# Which mutations help a nanobody hold a lysozyme?

The target is a lysozyme from Propionivibrio, and the sequence shown may be one domain of it. Lysozymes cut the peptidoglycan of bacterial cell walls.

Target sequence: MLLARDLEPLEIYLSAVFPDLTQNEFDALASFCFNVGLRAFETSTMFRMLKAGDKTGAANEFGRWIHGGGKELPGLVRRRADERDLFLGR

Starting nanobody sequence: QVQLVESGGGLVQAGGSLRLSCAASGSISRIYTMGWYRQAPGKERELVAAIRVRSDGAYYADSVKGRFTISRDNAKNTVYLQMNSLKPEDTAVYYCAAILRKEGLRYWGQGTQVTVSS

Backbone model:
């Protein structure tokens, strides 16, 4: 069970950097960033696309984040698909 | 409409401290997050610290963690940035921002110059 305070700095960051996210977009990015870490997010193509206002391009980037230990992980494939669907409001 | 007035900037020697203040006025009931950004010449404006108005939660950029502290006084609608152990790299114009989550709006102050001499 995640404690609310474990997510709060990340949520504050997203609100400050991307103030125009819908709730679905915000929740998807919070789930993603919690999982991969803010440093990885900040250096990603997804981040650059979001900063440029390209939300469609950013949504397509979720599916690239599916590896752990050099392997494609089925759990991450499912998680990224769920996060992309949430981001897009599906 | 939200008006933000920053104060507390100035010239200080490396290792010194400054405290920035940002007073919010106007239609402030919908402010969700307040933060401090900075912009050095030729650089992009970057988030330094941000605070949730209704909680203790705060975010700090790695470059300032342990040296800067953001806090707020809700009765005065004012956010503070205590900056300790200042370095020449902290030299920038510091901007206060207020974020209204529901409206996707970010309001900016006019900025206050911080100059850290070596």
């Amino acid at each position: 069970m995640l404690l609310a305070r474990d997510l709060e700095p990340l949520e504050i960051y997203l609100s400050a950097v991307f103030p125009d996210l819908t709730q679905n977009e915000f929740d998807a990015l919070a789930s993603f960033c919690f999982n991969v870490g803010l440093r990885a997010f900040e250096t990603s193509t997804m981040f650059r696309m979001l900063k440029a206002g390209d939300k469609t391009g950013a949504a397509n980037e979720f599916g690239r984040w599916i590896h752990g230990g050099g392997k494609e992980l089925p759990g991450l494939v499912r998680r990224r698909a769920d996060e992309r669907d949430l981001f897009l409001g599906r | 409409q939200v008006q933000l007035v920053e104060s507390g900037g100035g010239l200080v020697q490396a290792g010194g401290s400054l405290r920035l203040s940002c007073a919010a006025s106007g239609s402030i009931s919908r402010i969700y997050t307040m933060g401090w950004y900075r912009q050095a010449p030729g650089k992009e404006r970057e988030l330094v610290a941000a605070i949730r108005v209704r909680s203790d939660g705060a975010y700090y950029a790695d470059s300032v963690k342990g040296r800067f502290t953001i806090s707020r006084d809700n009765a005065k609608n004012t956010v503070y940035l205590q900056m300790n152990s200042l370095k020449p790299e902290d030299t920038a114009v510091y901007y206060c921002a207020a974020i209204l989550r529901k409206e996707g709006l970010r309001y900016w102050g006019q900025g206050t110059q911080v100059t850290v001499s070596s």

The structures here are computed models, and whether each change helps or hurts binding is likewise a computer prediction that no experiment has checked. Residues are numbered sequentially along each chain, not by an antibody scheme.

The site on the target combines helices with the loop P19 to T22. It offers a greasy patch (I12, Y13, A16), acidic residues (E8, E11, D20) and two basic ones (R39, K55). In the starting model, the binder's framework supplies Y37, which hydrogen-bonds to the target's A16 backbone, L47, which rests on Y13 and A16, and D62, which forms a salt bridge with R39. From CDR2, R52 leans on I12, S55 hydrogen-bonds to E8, and Y59 covers I12 and Y13. From CDR3, I99 touches A16, while R106 hydrogen-bonds to the A16 backbone and lies against P19.

Each variant below is compared with the reference, meaning the best design so far.

## Y32R, R52K and Y59L

One mutation in CDR1 and two in CDR2 arrive together: Y32R swaps an aromatic ring for a positive charge, R52K keeps the charge on a different side chain, and Y59L replaces an aromatic with a smaller greasy residue. How does the variant compare with the starting design?

Result: a large predicted loss, so the starting design remains the reference. Before the change, binder Y32 only grazes the target's S15, R52 rests on I12, and Y59 covers I12 and Y13. Afterwards the model settles on no reliable placement for any of the three. Losing the Y59 ring may matter, but the mutations came together and none can be blamed alone.

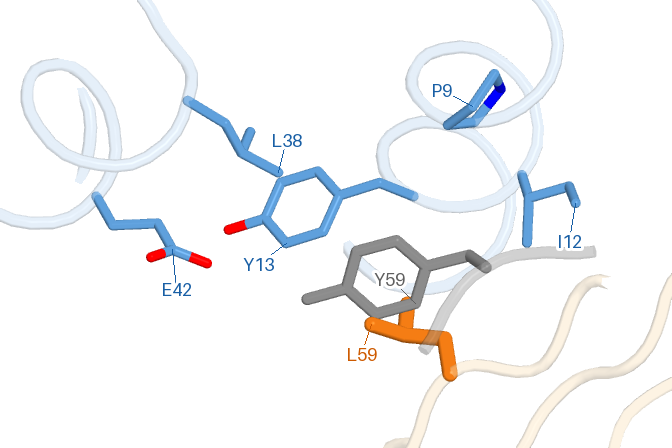
Close-up of Y59L, with the old side chain in gray, the new one in orange and the target's P9, I12, Y13, L38 and E42 in blue. Each close-up shows one of several predicted models, with close polar atoms joined by dashes; some don't hold up in repeat predictions, and the text doesn't count them.

## I99V

Position 99 opens the part of CDR3 that faces the target. I99V trims one carbon from a greasy side chain. Does the smaller residue serve better or worse?

Result: predicted affinity increases, and I99V is carried forward into the reference. The old I99 touches the target's A16, whereas V99 sits against P19. Elsewhere, binder Y32 now rests on S15. A plausible reading is that a slimmer side chain suits this spot.

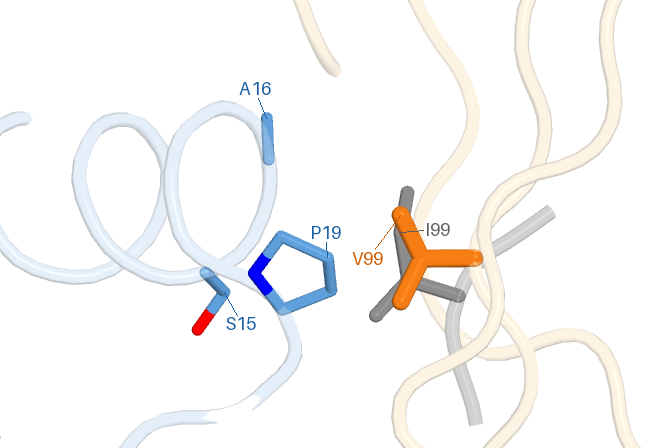
Close-up of I99V with the target's S15, A16 and P19.

## V99F

The same position is now tested in the other direction, with V99F putting a large aromatic ring where valine stands. What does the extra bulk do?

Result: predicted affinity decreases by a large margin, and V99 stays. The phenylalanine does find a surface, moving from the target's P19 to A16, so contact alone does not rescue it. Its size is the likely problem.

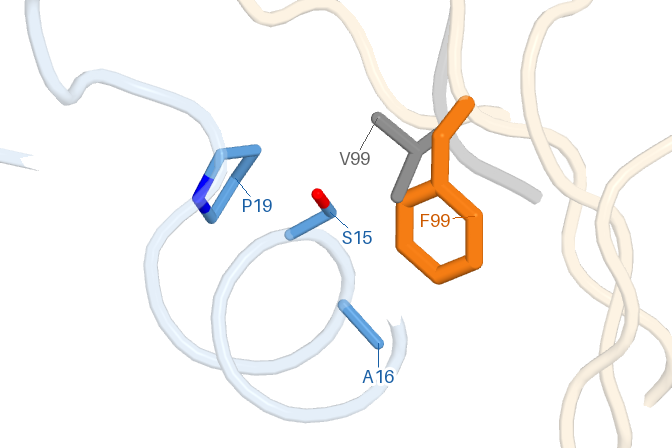
Close-up of V99F with the target's S15, A16 and P19.

## G104I

G104 lies further along CDR3, near the target's loop. G104I gives this bare position a bulky, greasy side chain. Is the new side chain welcome?

Result: a large predicted loss, and the reference keeps G104. The glycine merely brushes the target's P19 and D20, while I104 presses against D20. The model also loses the salt bridge between binder R52 and the target's E8. A greasy side chain is probably a poor partner for a charged aspartate.

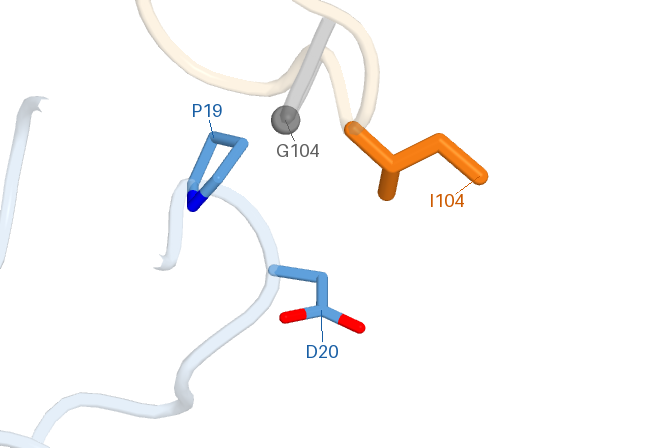
Close-up of G104I with the target's P19 and D20.

## G104R and L105K

Two neighbors in CDR3 change together, and both become positively charged. G104R and L105K sit near a loop that contains an acidic residue, though the target also has a lysine nearby. Which way does the balance tip?

Result: a predicted gain, and both mutations join the reference. R104 hydrogen-bonds to the D20 backbone and lies along that residue, despite sitting near the target's like-charged K55. K105 just reaches P19, where L105 had no lasting contact. Binder T33, Y37 and R52 also gain contacts with I12, A16 and E8, and V99 moves from P19 to S15. Attraction between R104 and acidic D20 is a reasonable explanation, although the pair was not tested separately.

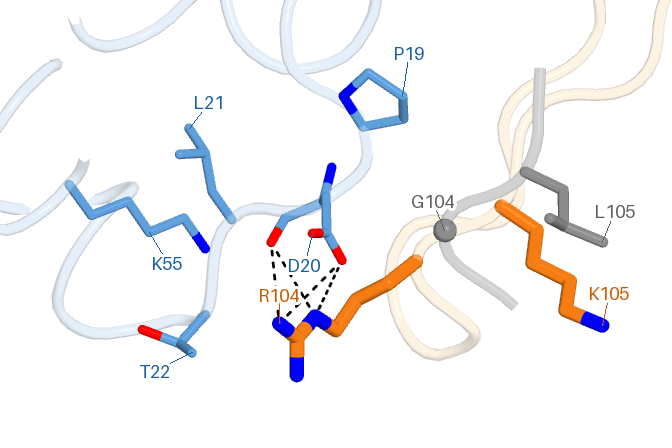
Close-up of G104R and L105K with the target's P19, D20, L21, T22 and K55.

## V99N

V99N keeps the side chain small but makes it polar. Does position 99 care about greasiness as well as size?

Result: no clear change in predicted affinity, so V99 stays. Valine rests on the target's S15, while N99 only skims S15, A16 and P19. Binder T33 gains a hydrogen bond to S15, and R101 comes to lie on the same residue. These new contacts may offset the weaker one at 99.

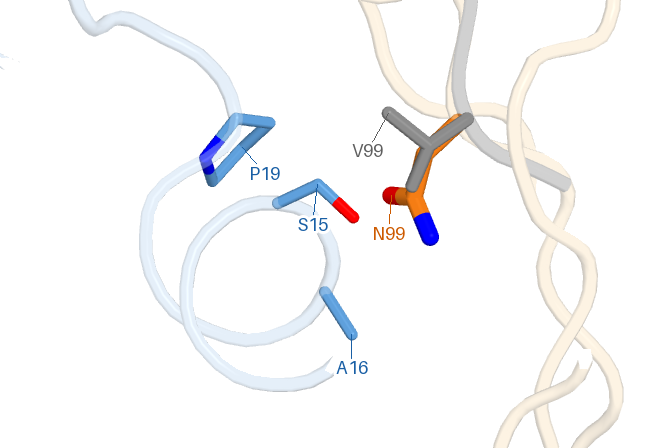
Close-up of V99N with the target's S15, A16 and P19.

## G57V, Y59L and R104Y

This variant spans two loops. In CDR2, G57V adds a branched side chain and Y59L removes an aromatic ring; in CDR3, R104Y trades a charge for an aromatic. Can the interface absorb all three?

Result: predicted affinity falls sharply, and the reference is unchanged. In the reference, G57 grazes the target's E8 and I12, Y59 covers I12, Y13 and L38, and R104 holds D20. None of the replacements has a dependable position in the model. Losing the ring at 59 and the charge at 104 could both contribute, but this variant cannot separate them.

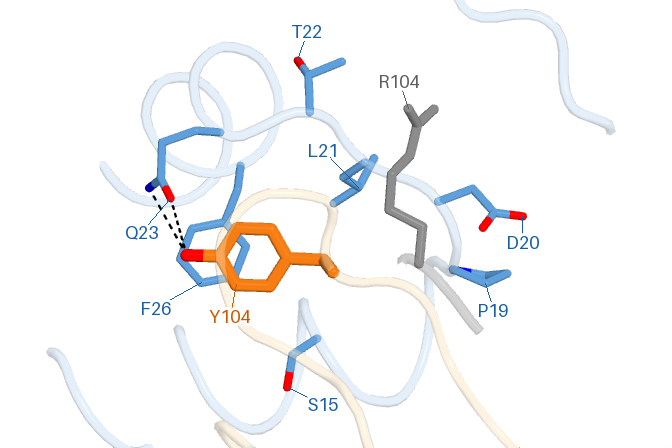
Close-up of R104Y with the target's S15, P19, D20, L21, T22, Q23 and F26.

## R101K

R101 is another CDR3 arginine. R101K preserves its positive charge but changes the shape and the group that carries it. Is charge enough here?

Result: predicted affinity stays about level, and R101 is retained. R101 lies against the target's F26, while K101 makes only slight contact with Q23. Binder T33, Y37 and R52 lose their contacts with I12, A16 and E8, and V99 gains P19. The contacts alone would suggest a loss, so they do not explain the level result.

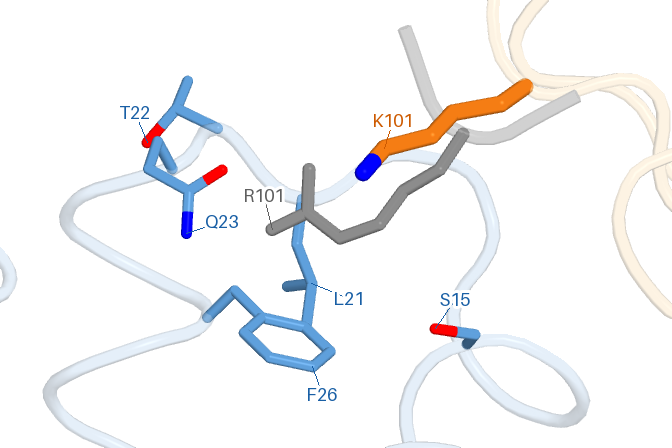
Close-up of R101K with the target's S15, L21, T22, Q23 and F26.

## T33L, A58S and K105Q

Three loops change at once. T33L makes a CDR1 position larger and greasier, A58S adds a hydroxyl in CDR2, and K105Q removes a charge in CDR3. What is the net effect?

Result: the prediction shows no clear difference, and none of the three is kept. L33 reaches the target's I12, S15 and A16, where T33 met only I12. Positions 58 and 105 touch the target lightly before and after. Meanwhile S55 loses its hydrogen bond to E8, Y59 leaves L38 and V99 leaves S15. Gains at 33 may be cancelled by these losses.

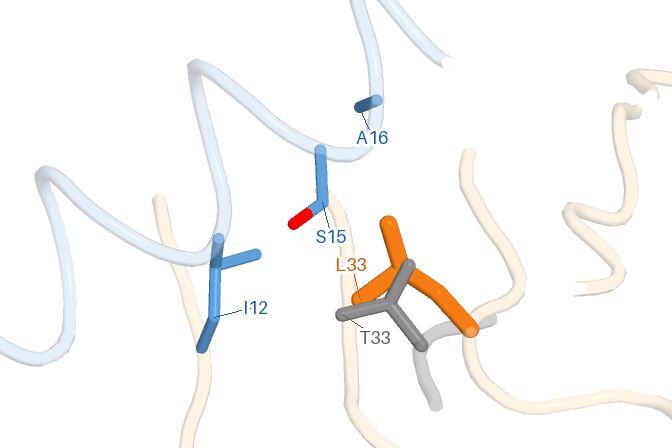
Close-up of T33L with the target's I12, S15 and A16.

## K105R

K105R exchanges one positive side chain for another at the edge of the CDR3 contact. Does arginine do more than lysine?

Result: nothing clear is gained or lost in predicted affinity, and K105 stays. Both side chains only skim the target's P19. Around them, T33 trades its contact with I12 for a hydrogen bond to S15, Y37 leaves A16, and V99 shifts from S15 to P19. With charge and contact so similar at 105, a level outcome is unsurprising.

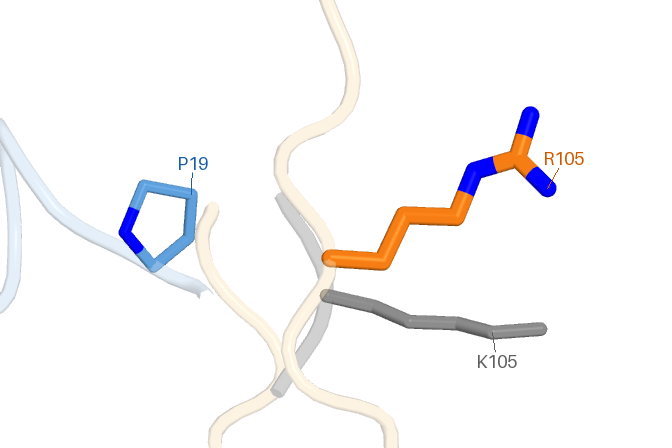
Close-up of K105R with the target's P19.

## S55G and R106Y

S55G strips a CDR2 side chain down to hydrogen, while R106Y swaps a CDR3 charge for an aromatic ring. How does the variant fare?

Result: a large predicted loss, leaving the reference as it was. S55 hydrogen-bonds to the target's E8, and G55 has no contact to replace that. Y106 looks well placed, with hydrogen bonds to the backbones of A16 and V17 and contact with A16 and P19. Yet T33, Y37 and R52 lose contacts with I12, A16 and E8. The missing polar group at 55 may be costly, but R106Y cannot be cleared.

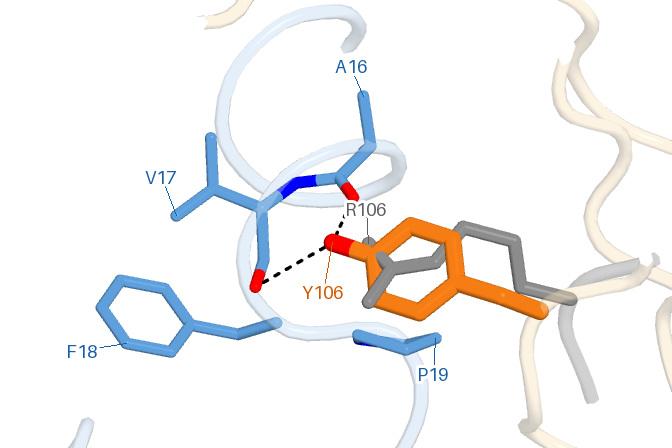
Close-up of R106Y with the target's A16, V17, F18 and P19.

## Y32N, T33V and K102A

Two CDR1 mutations and one in CDR3 come together. Y32N replaces a ring with a small polar group, T33V replaces a hydroxyl with a methyl, and K102A removes a charge. Better or worse?

Result: predicted affinity increases, and all three mutations enter the reference. The contacts do not explain why. Y32 rests on the target's S15, but N32 touches nothing lasting; V33 only grazes I12, S15 and A16, where T33 leaned on I12; and position 102 is free of the target throughout. The gain belongs to the group, not to any one member.

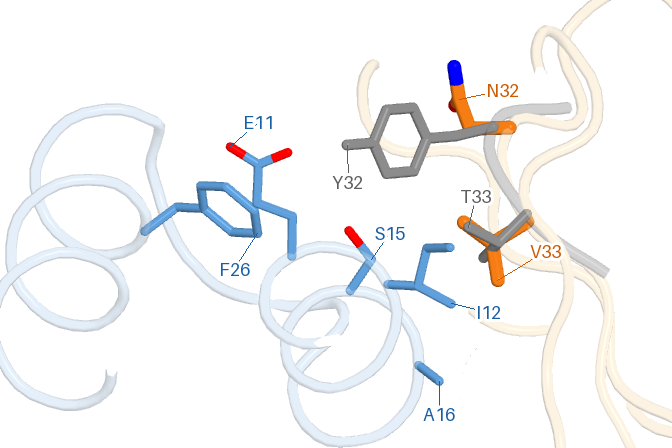
Close-up of T33V and Y32N with the target's E11, I12, S15, A16 and F26.

## V33M and G57K

V33M lengthens the greasy side chain in CDR1, and G57K puts a positive charge into CDR2, on the side facing the target's acidic E8. Do longer reach and opposite charge pay off?

Result: a predicted loss, and V33 and G57 remain. On paper the contacts improve: M33 rests firmly on the target's I12, S15 and A16, and K57 lies against E8. V99, however, loses S15. The contacts do not account for the size of the loss, nor show which mutation causes it.

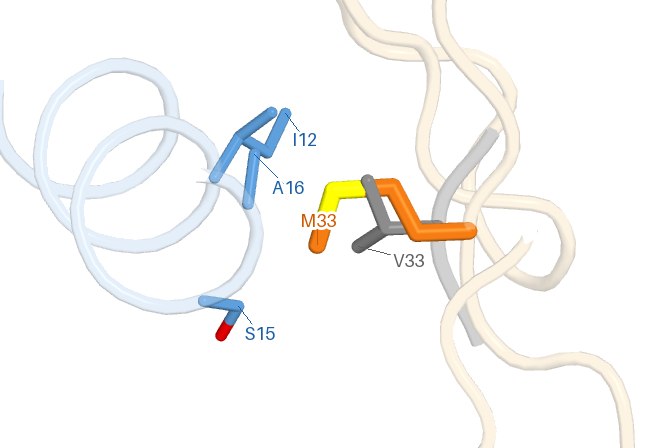
Close-up of V33M with the target's I12, S15 and A16.

## A58M and Y59F

In CDR2, A58M adds a long, flexible side chain, and Y59F removes only the hydroxyl from an aromatic ring. Does either property matter?

Result: predicted affinity is essentially unchanged, and the reference stands. F59 covers the same target residues as Y59, namely P9, I12, Y13 and L38, while M58 grazes P9 and I12 just as A58 does. The ring probably matters more than its hydroxyl.

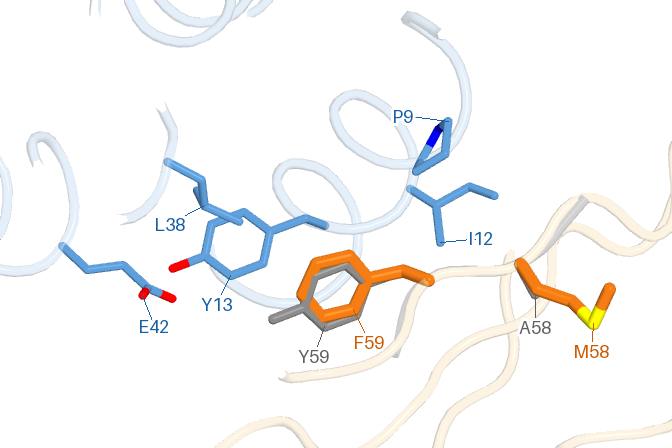
Close-up of Y59F and A58M with the target's P9, I12, Y13, L38 and E42.

## R54A

R54A removes a long, charged side chain from CDR2. Is that charge useful to the interface?

Result: there is no clear predicted change, and R54 is kept. Neither residue has a lasting contact with the target, which fits the outcome. The one difference nearby is that Y59 loses its contact with L38.

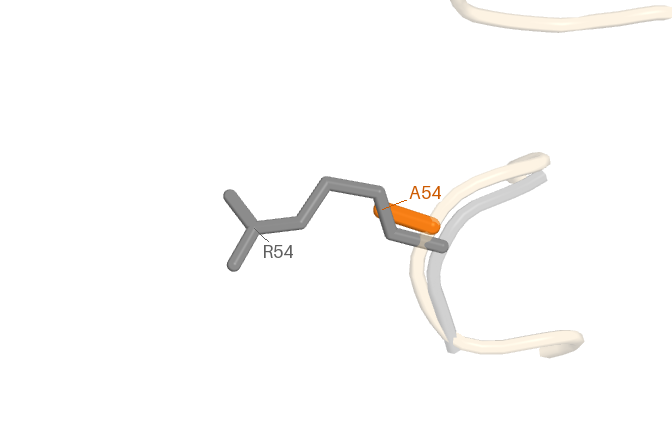
Close-up of R54A, with no target residue close enough to be drawn.

## L100V

L100V shortens a greasy CDR3 side chain beside the sensitive position 99. Does the neighbor notice?

Result: predicted affinity remains about the same, and L100 stays. Neither version meets the target directly. V99 slides from the target's S15 to P19, a shift that also accompanies other level results.

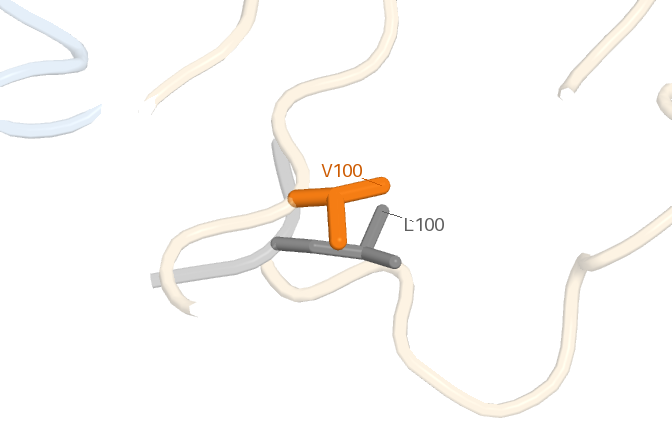
Close-up of L100V, with no target residue close enough to be drawn.

## The best design

The overall best is the reference that carries I99V, G104R, L105K, Y32N, T33V and K102A. Its predicted gain over the starting design is large, and its modelled interface is confident.

Final nanobody sequence: QVQLVESGGGLVQAGGSLRLSCAASGSISRINVMGWYRQAPGKERELVAAIRVRSDGAYYADSVKGRFTISRDNAKNTVYLQMNSLKPEDTAVYYCAAVLRAERKRYWGQGTQVTVSS

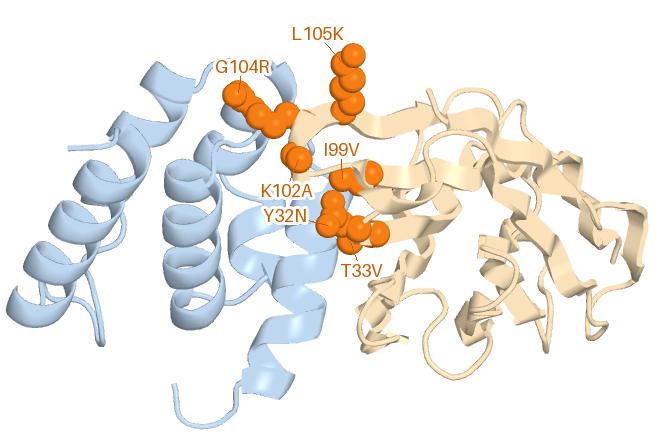
The whole final complex, with the target in pale blue, the binder in pale orange and the side chains that differ from the start as orange spheres.

## What this target wants from a binder

The predictions favor a small side chain at position 99: valine does better than isoleucine and far better than phenylalanine, while asparagine is about as good as valine. At 104, facing the target's D20, they favor arginine, though it was introduced alongside L105K. Isoleucine there is strongly disfavored, and tyrosine appears only in a poor combination. Position 105 tolerates lysine, arginine and, within a group, glutamine.

At 59, an aromatic ring over P9, I12, Y13 and L38 looks valuable. Phenylalanine is tolerated, and leucine appears only in two badly predicted combinations. R52, which pairs with E8 and E11 in the final model, and S55, which hydrogen-bonds to E8, are sensible to keep, as is R106 beside A16, V17 and P19. The evidence for all three comes from combined mutations. Glycine at 57 is the cautious choice, since valine and lysine occur only in losing groups.

The framework contacts of Y37, L47 and D62 persist in the final model but were never mutated. Above all, avoid bulk at 99 and greasy side chains beside D20, and do not count contacts as proof: several variants gain them and are still predicted to bind less well.